The target is a recombinase with the sequence: MTLHNSTGKATKAQQARFERIKEIGCICCLKTLYVYEPPEIHHITDCGRRRGHDYTIGLCPWHHRGVSILPVQMAELAMGPSLARGAKPFRAHWGTDDELLAEQNRLIGVAA

The starting nanobody, numbered sequentially along its chain, is: QVQLVETGGGLVQAGGSLRLSCAASGNIGIILAMGWFRQAPGKQRELVAAINLFGGTVYADSVKGRFTISRDNTKGSVYLQMNSLKPEDTAVYYCAAYISFFGLPSQYYWGRGTQVTVSS

Co-folded model of the target and the binder:
Amino acid sequence: MTLHNSTGKATKAQQARFERIKEIGCICCLKTLYVYEPPEIHHITDCGRRRGHDYTIGLCPWHHRGVSILPVQMAELAMGPSLARGAKPFRAHWGTDDELLAEQNRLIGVAA
Amino acid sequence: QVQLVETGGGLVQAGGSLRLSCAASGNIGIILAMGWFRQAPGKQRELVAAINLFGGTVYADSVKGRFTISRDNTKGSVYLQMNSLKPEDTAVYYCAAYISFFGLPSQYYWGRGTQVTVSS
């Protein structure tokens, strides 16, 4: 019997992963600005399906969902491209899913 | 606590110039972006110009070529040079800043505004 829940319940190790991601902050805010922004857990997908709780990165509401208290023009000026405003320009600027995942794992102390 | 203080507003004749200044006080963080918004009577507040930490800028189409934004990052100040002023530039001008604080989420701040009036 195959469990269909694409994100299922996280293990204790995966819950600890999420806590470390939250402590590190948004990976995009860290990469060029060295600032902390509280992240949301973004599950990397493959063909529209989540790959699981080990394939996660931290993105703040702007970088993840394009949500900010700033007007959009000022938010993009201040923080760079958002994933929600286009995956291609986001990846061109910040890196591919695999590159961002590898950097996230390095920051939280998990082997690439 | 951060306070933004605008100066330089006033009454000027059409075709004239004004220079607005905005200083952030109490700032212990990184100013990621600063800018100017304006609100004319009966209109929505609109972005006029903004500048980021790296010198990147954005301007409203209505002010391109006439207004210039600049900054002094060491003082947390932003300036708006307004040339070739028109009566339609009449508004309250508000300074705004997006500021990152160590260990805390970034915060968005507004000044109290300064009146700019352009007479014909």

All structures and binding outcomes described here are computed predictions, not measurements.

## Variant 1: Positions 54, 103, 104 and 106

The starting nanobody is the first template, the design against which a variant is judged. Its Phe54 changes to Ile, Gly103 to Tyr, Leu104 to Val and Ser106 to Asn. Phe54 rests on target Leu33, Gly103 has no steady partner, Leu104 grazes target Tyr36, and Ser106 hydrogen-bonds to target Glu37 through both backbone and side chain.

The variant shows reduced predicted binding. It cannot be placed reliably on the target, so contacts offer no explanation.

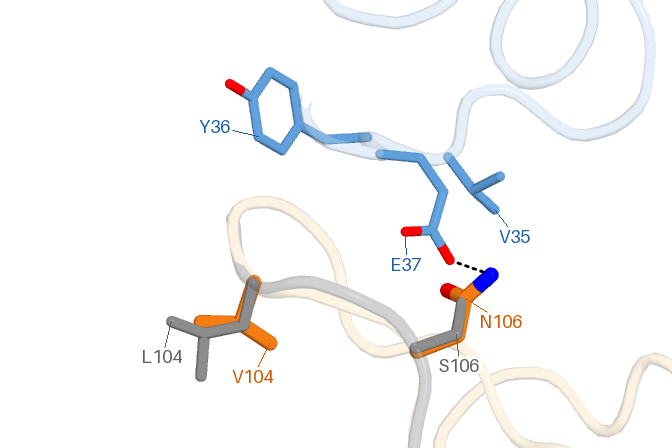
Ser106 to Asn and Leu104 to Val near target Val35, Tyr36 and Glu37, with old side chains gray, new ones orange and target residues blue. Here and below, any dashes link polar atoms that lie close in one sampled model; only those that persist from model to model count as bonds in the text.

## Variant 2: Positions 51, 52, 103 and 108

Binder Ile51 changes to Ala, Asn52 to Val, Gly103 to Val and Tyr108 to Thr. Ile51 brushes target Leu77, while Asn52 lies against that residue and hydrogen-bonds to its backbone. Tyr108 covers target Ile69, Leu70 and Met74.

This variant is predicted to associate far less readily than the template. No dependable binding geometry emerges. Valine cannot make the asparagine's side-chain hydrogen bond, which may contribute.

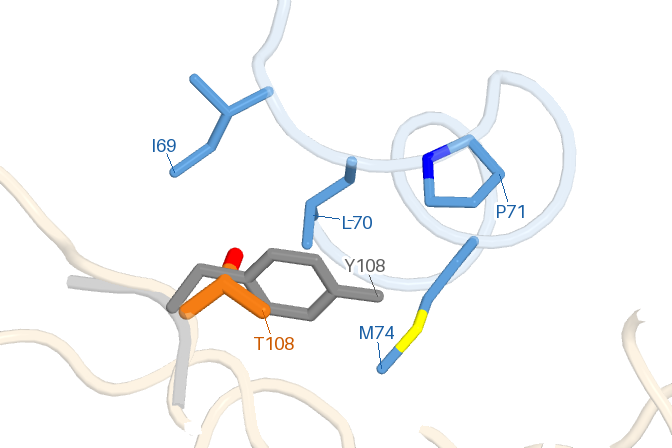
Tyr108 to Thr, overlaid on the template's pose, near target Ile69, Leu70, Pro71 and Met74.

## Variant 3: Position 108

Consider Tyr108 to Leu alone, replacing the CDR3 ring that meets target Ile69, Leu70 and Met74. Predicted affinity is greatly raised, and this variant becomes the template.

Leu108 keeps target Ile69 and Leu70 but gives up Met74. Binder Leu47, in the framework, now reaches target Pro71 and Met74, and binder Val58 meets target Leu77. A smaller, still hydrophobic side chain probably suits this nonpolar patch while letting neighboring surfaces settle closer.

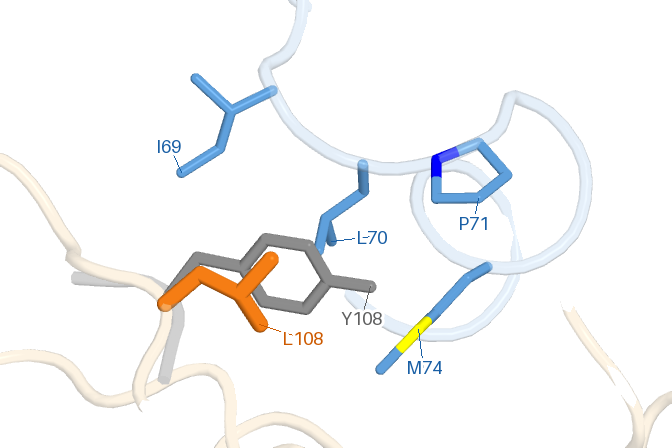
Tyr108 to Leu beside target Ile69, Leu70, Pro71 and Met74.

## Variant 4: Positions 33 and 106

Ala33 to Trp replaces a CDR1 methyl group lying against target Ala78, and Ser106 to Ile replaces the CDR3 partner of target Glu37. Calculations indicate that the pair strongly disfavors complex formation.

The binder's placement is uncertain. Tryptophan may crowd a close approach, and isoleucine lacks serine's hydroxyl, but these effects cannot be separated.

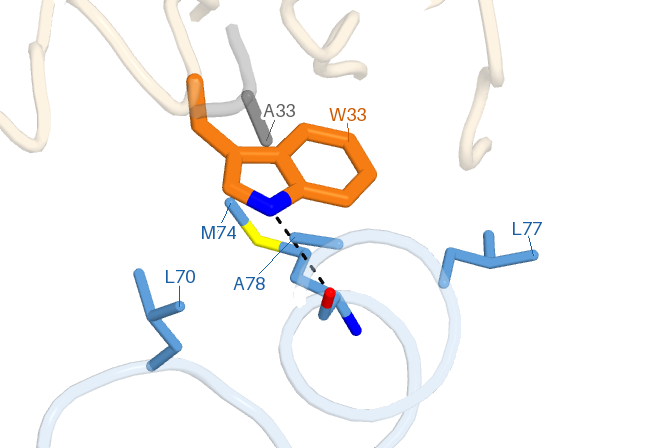
Ala33 to Trp near target Leu70, Met74, Leu77 and Ala78.

## Variant 5: Positions 58 and 103

Val58 changes to Ile in CDR2, and Gly103 to Pro in CDR3. Val58 contacts target Gln73 and Leu77, and Gly103 now skims target Tyr36. Once both changes are introduced, the nanobody is predicted to bind more tightly, and it becomes the template.

Ile58 adds target Met74, while Pro103 only grazes target Tyr36 and Pro38. Binder Ile30 and Leu32 gain contact with target Val35, and binder Phe54 with target Thr32, although binder Leu47 leaves target Pro71. Fuller packing against the helix, a stiffer CDR3, or both may be responsible.

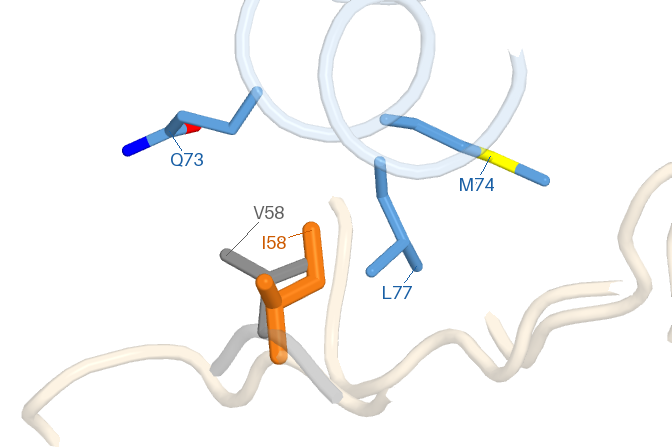
Val58 to Ile beside target Gln73, Met74 and Leu77.

## Variant 6: Positions 51 and 98

Ile51 changes to Arg in CDR2, and Tyr98 to Glu in CDR3. Ile51 scarcely reaches target Leu77, whereas Tyr98 lies across target Ile69, Leu70 and Met79. The variant shows greatly reduced binding in the prediction.

No reliable complex is obtained. Burying a carboxylate among nonpolar side chains is a likely cost, though the arginine may also interfere.

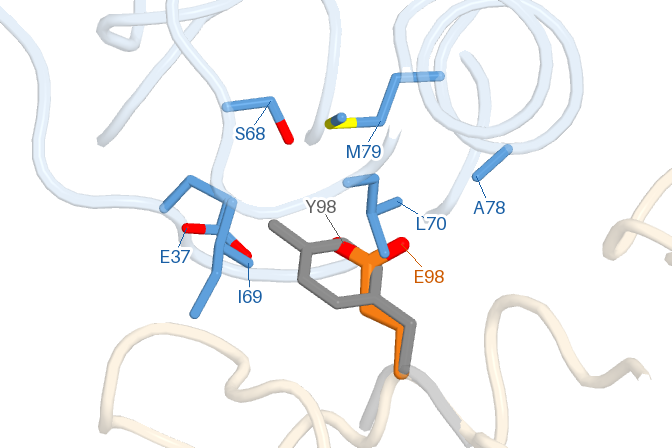
Tyr98 to Glu, overlaid on the template's pose, near target Ile69, Leu70 and Met79.

## Variant 7: Position 54

Phe54 to Arg replaces the CDR2 ring resting on target Thr32 and Leu33. The variant is expected to associate about as readily as the template, and is not carried forward.

Arg54 retains only a glancing contact with target Thr32. The ring's packing therefore seems to contribute little.

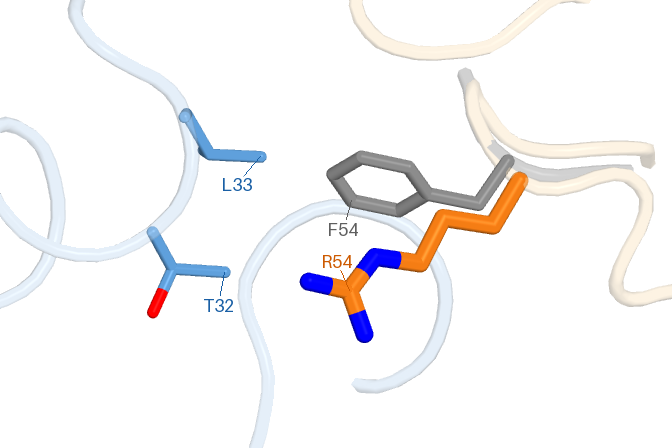
Phe54 to Arg beside target Thr32 and Leu33.

## Variant 8: Positions 52 and 102

Consider Asn52 to Tyr in CDR2 with Phe102 to Gly in CDR3. Asn52 hydrogen-bonds to the backbone of target Leu77, and Phe102 leans on target Tyr36. Relative to the template, computed affinity is sharply lowered.

The new contacts cannot be assigned with confidence. Tyrosine may be too long to reproduce the hydrogen bond, while glycine removes a packing surface and may loosen the loop.

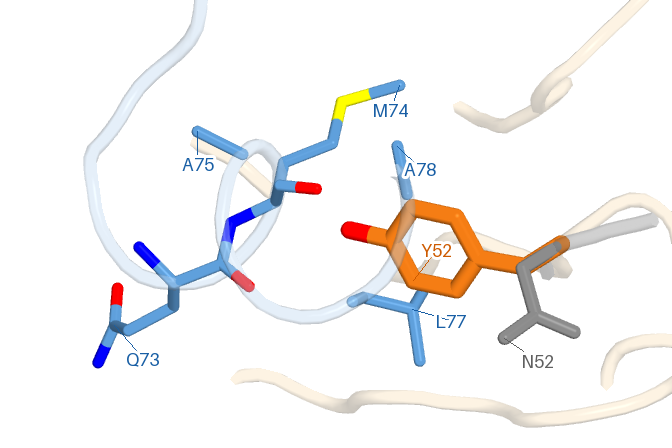
Asn52 to Tyr, overlaid on the template's pose, near target Met74, Leu77 and Ala78.

## Variant 9: Position 98

Tyr98 to Trp enlarges the binder ring that spans target Ile69, Leu70 and Met79. By calculation, this change strongly disfavors the complex.

Trp98 still meets target Ile69 and Leu70 but loses Met79. Aromatic character alone appears insufficient, and the site probably selects for tyrosine's particular shape.

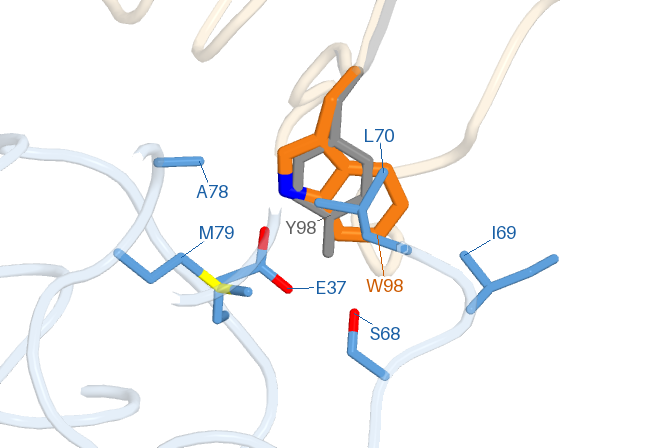
Tyr98 to Trp among target Ile69, Leu70, Ala78 and Met79.

## Variant 10: Position 106

Ser106 to Pro alters the CDR3 residue that hydrogen-bonds to target Glu37. With proline in place, the nanobody becomes a much weaker predicted binder.

Pro106 touches target Val35 and Glu37 without hydrogen bonding, having neither a backbone NH nor a hydroxyl. Binder Ile30, Phe102 and Leu108 also lose target Val35, Tyr36 and Ile69, respectively. The serine's bonds may thus help position the wider interface.

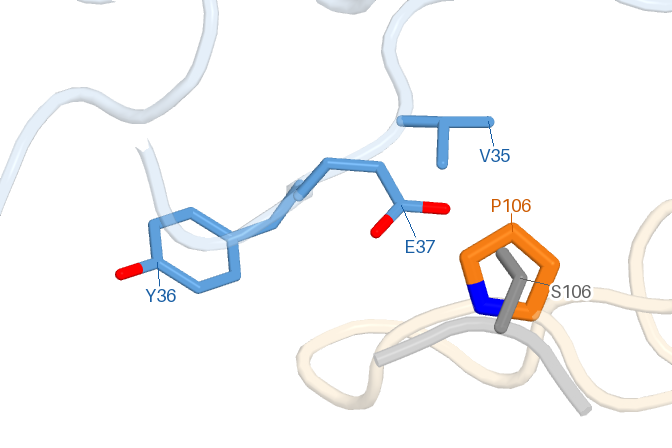
Ser106 to Pro beside target Val35, Tyr36 and Glu37.

## Variant 11: Positions 52, 98, 100 and 105

Binder Asn52 changes to Asp, Tyr98 to Ala, Ser100 to Lys and Pro105 to Leu. On the target, Asn52 engages Leu77, Tyr98 covers Ile69, Leu70 and Met79, Ser100 touches Val35, and Pro105 meets Pro38. The variant shows much poorer modelled binding.

Lys100 gains a salt bridge to target Glu37 and a hydrogen bond to the backbone of target Tyr36, and Leu105 keeps target Pro38. However, Asp52 loses the hydrogen bond to target Leu77, Ala98 retains only target Leu70, and CDR1 releases target Val35. The new polar contacts apparently cannot repay these losses.

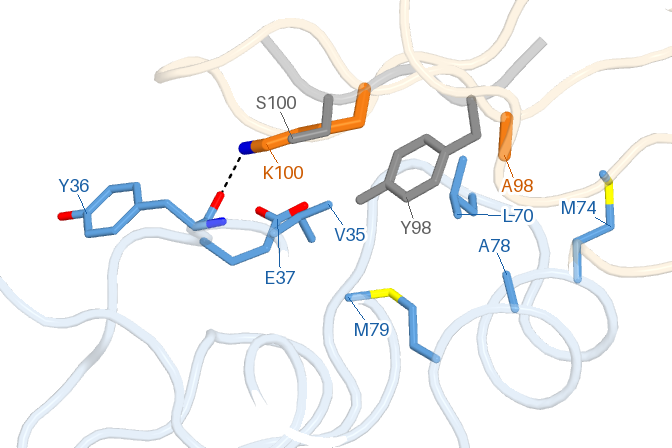
Tyr98 to Ala and Ser100 to Lys near target Val35, Tyr36, Glu37, Leu70 and Met79.

## Variant 12: Positions 32, 51, 56 and 106

Binder Leu32 changes to Ile, Ile51 to Leu, Gly56 to Val and Ser106 to Arg. Leu32, in CDR1, contacts target Leu33 and Val35. Ile51 and Gly56 brush target Leu77, and Ser106 bonds to target Glu37. The variant is predicted to associate less readily than the template.

Ile32 trades target Val35 for Ala78, Leu51 remains marginal, and Val56 settles on target Leu77. Arg106 keeps the backbone hydrogen bond, forms a salt bridge with target Glu37 and reaches target Met79. Arginine's bulk may offset its favorable charge, but the contacts do not identify a cause.

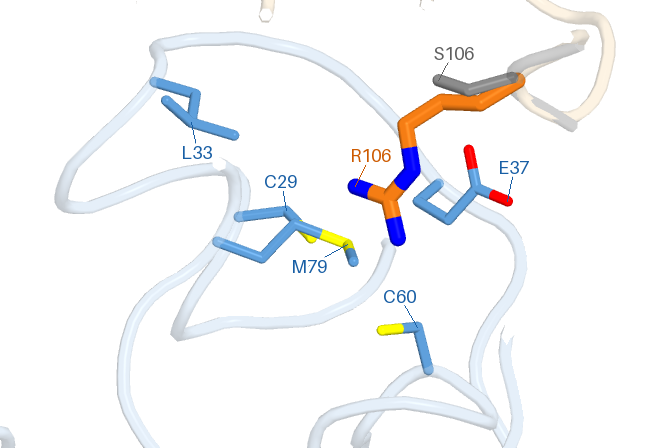
Ser106 to Arg near target Leu33, Glu37 and Met79.

## Variant 13: Positions 98 and 106

Tyr98 to Thr removes the binder's ring from target Ile69, Leu70 and Met79, and Ser106 to Phe removes the hydroxyl bonded to target Glu37. The calculations find complex formation heavily disfavored.

Thr98 touches only target Leu70. Phe106 keeps the backbone bond and extends over target Ile69, Leu70 and Met79, yet binder Leu47 and Ile58 lose target Met74, and binder Leu32 loses target Val35. A ring supplied from another position seems a poor substitute for the original arrangement.

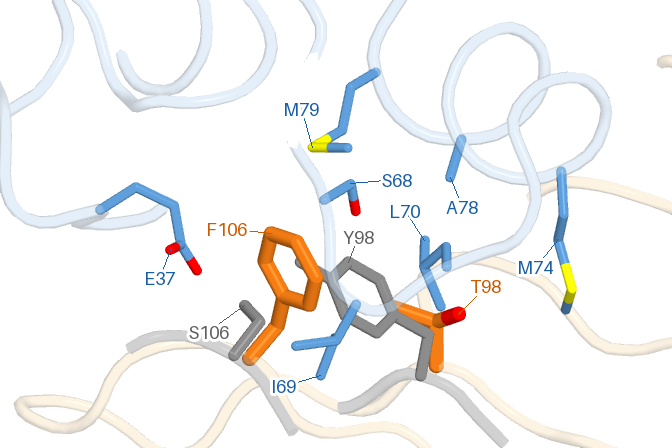
Ser106 to Phe and Tyr98 to Thr near target Glu37, Ile69, Leu70 and Met79.

## Variant 14: Position 106

Ser106 to Asn, now alone, gives target Glu37 a larger polar partner. Once it is introduced, the nanobody is expected to bind more weakly.

Asn106 preserves the backbone and side-chain hydrogen bonds, and binder Tyr98 gains a bond to target Glu37, while binder Phe54 loses target Thr32. These contacts do not readily explain the result. Serine's small size may matter alongside its bonding.

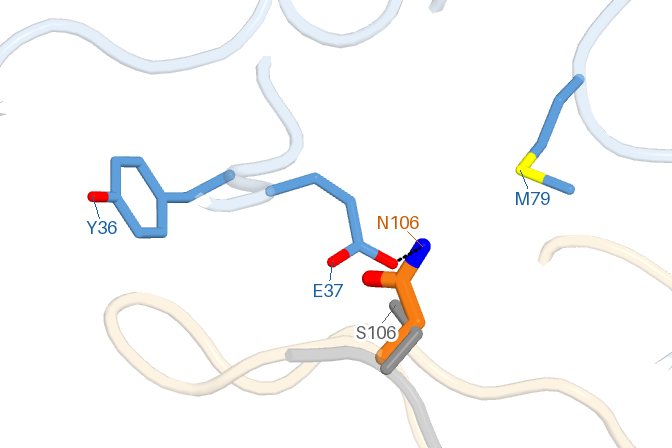
Ser106 to Asn beside target Tyr36, Glu37 and Met79.

## Variant 15: Positions 32, 100, 101 and 102

Consider Leu32 to Ile in CDR1, with Ser100 to Ala, Phe101 to Arg and Phe102 to Pro in CDR3. Leu32 meets target Leu33 and Val35, Ser100 touches target Val35, Phe101 has no steady partner, and Phe102 rests on target Tyr36. With these changes, the nanobody becomes a tighter predicted binder and the new template.

Ile32 contacts target Leu33 and Ala78, Ala100 and Pro102 keep their predecessors' partners, and Arg101 stays free. Binder Phe54 leaves target Thr32. Alanine may suit the nonpolar valine, and proline may steady the loop, but no single change can be credited.

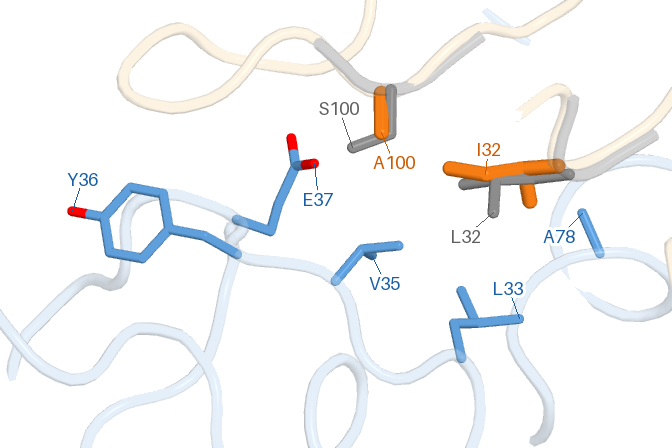
Leu32 to Ile and Ser100 to Ala near target Leu33, Val35 and Ala78.

## Variant 16: Positions 30, 32, 98 and 103

Binder Ile30 changes to Tyr, Ile32 to Leu, Tyr98 to Ile and Pro103 to Asp. Ile30 touches target Val35, Ile32 meets target Leu33 and Ala78, Tyr98 covers target Ile69, Leu70 and Met79, and Pro103 skims target Tyr36 and Pro38. The variant shows greatly reduced predicted binding.

Its position on the target is unresolved. Removal of Tyr98 is a plausible cause, given the earlier variants there, although the other changes may contribute.

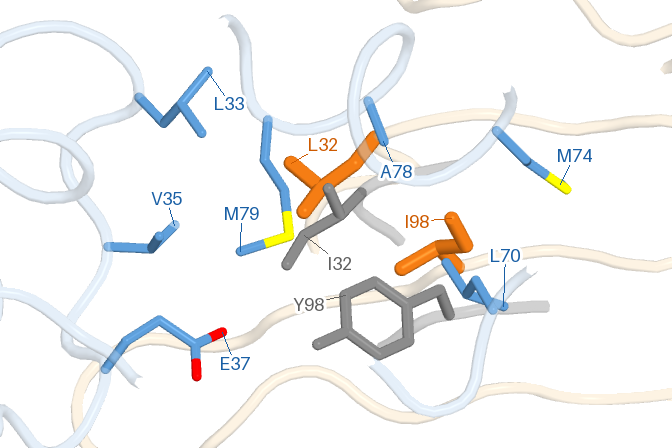
Tyr98 to Ile and Ile32 to Leu near target Leu33, Val35, Leu70, Ala78 and Met79.

## Variant 17: Position 57

Thr57 to Pro alters a CDR2 residue that only just reaches target Leu77. The variant is computed to associate about as readily as the template, which is retained.

Pro57 remains equally peripheral, and binder Ile58 loses target Met74. That local adjustment appears to cost little.

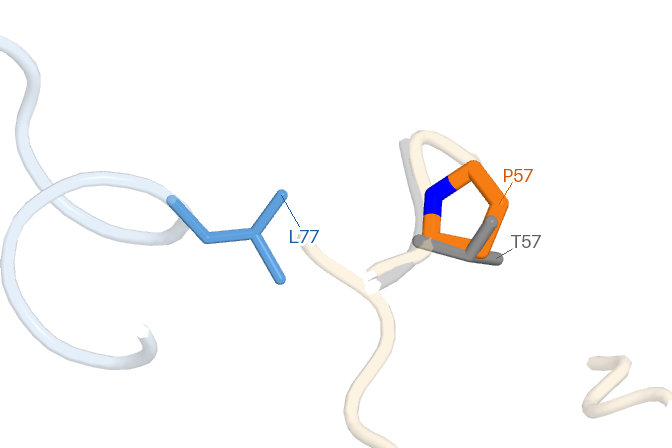
Thr57 to Pro beside target Leu77.

## What the target asks of a binder

The best design is variant 15, predicted to bind far better than the starting nanobody. It carries Leu32 to Ile, Val58 to Ile, Ser100 to Ala, Phe101 to Arg, Phe102 to Pro, Gly103 to Pro and Tyr108 to Leu.

Its sequence is: QVQLVETGGGLVQAGGSLRLSCAASGNIGIIIAMGWFRQAPGKQRELVAAINLFGGTIYADSVKGRFTISRDNTKGSVYLQMNSLKPEDTAVYYCAAYIARPPLPSQLYWGRGTQVTVSS

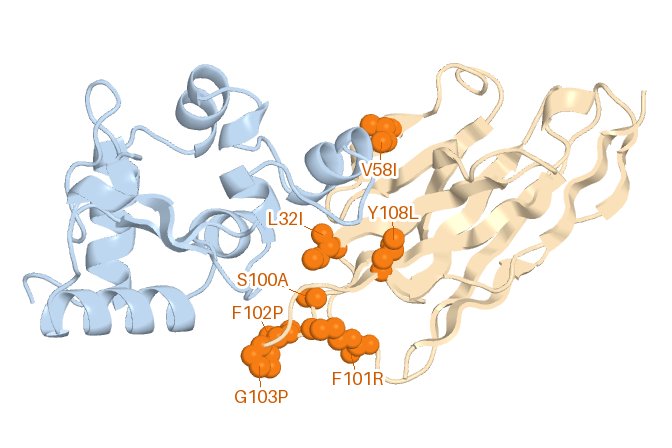
The final complex, with the target pale blue, the binder pale orange and side chains that differ from the start as orange spheres.

The predictions favor closely fitted, largely nonpolar packing, supported by specific hydrogen bonds. In CDR3, they prefer Tyr98 against target Ile69, Leu70 and Met79, leucine over tyrosine at neighboring position 108, and a small, hydrogen-bonding Ser106 at target Glu37. Single changes support each of these preferences.

Evidence from combined changes is less direct. It favors keeping binder Asn52 at the backbone of target Leu77 and a small residue at binder position 33. It also favors binder Ile58 against the helix bearing target Met74, binder Ile32 and Ala100 near target Leu33 and Val35, and prolines at CDR3 positions 102 and 103. Binder positions 54 and 57 tolerate the replacements tried.

The predictions disfavor replacing Tyr98, even with another aromatic residue, and putting proline or larger side chains at position 106. They also argue against giving up fitted contacts for charge pairing, since both variants that gain a salt bridge to target Glu37 are predicted to bind more weakly.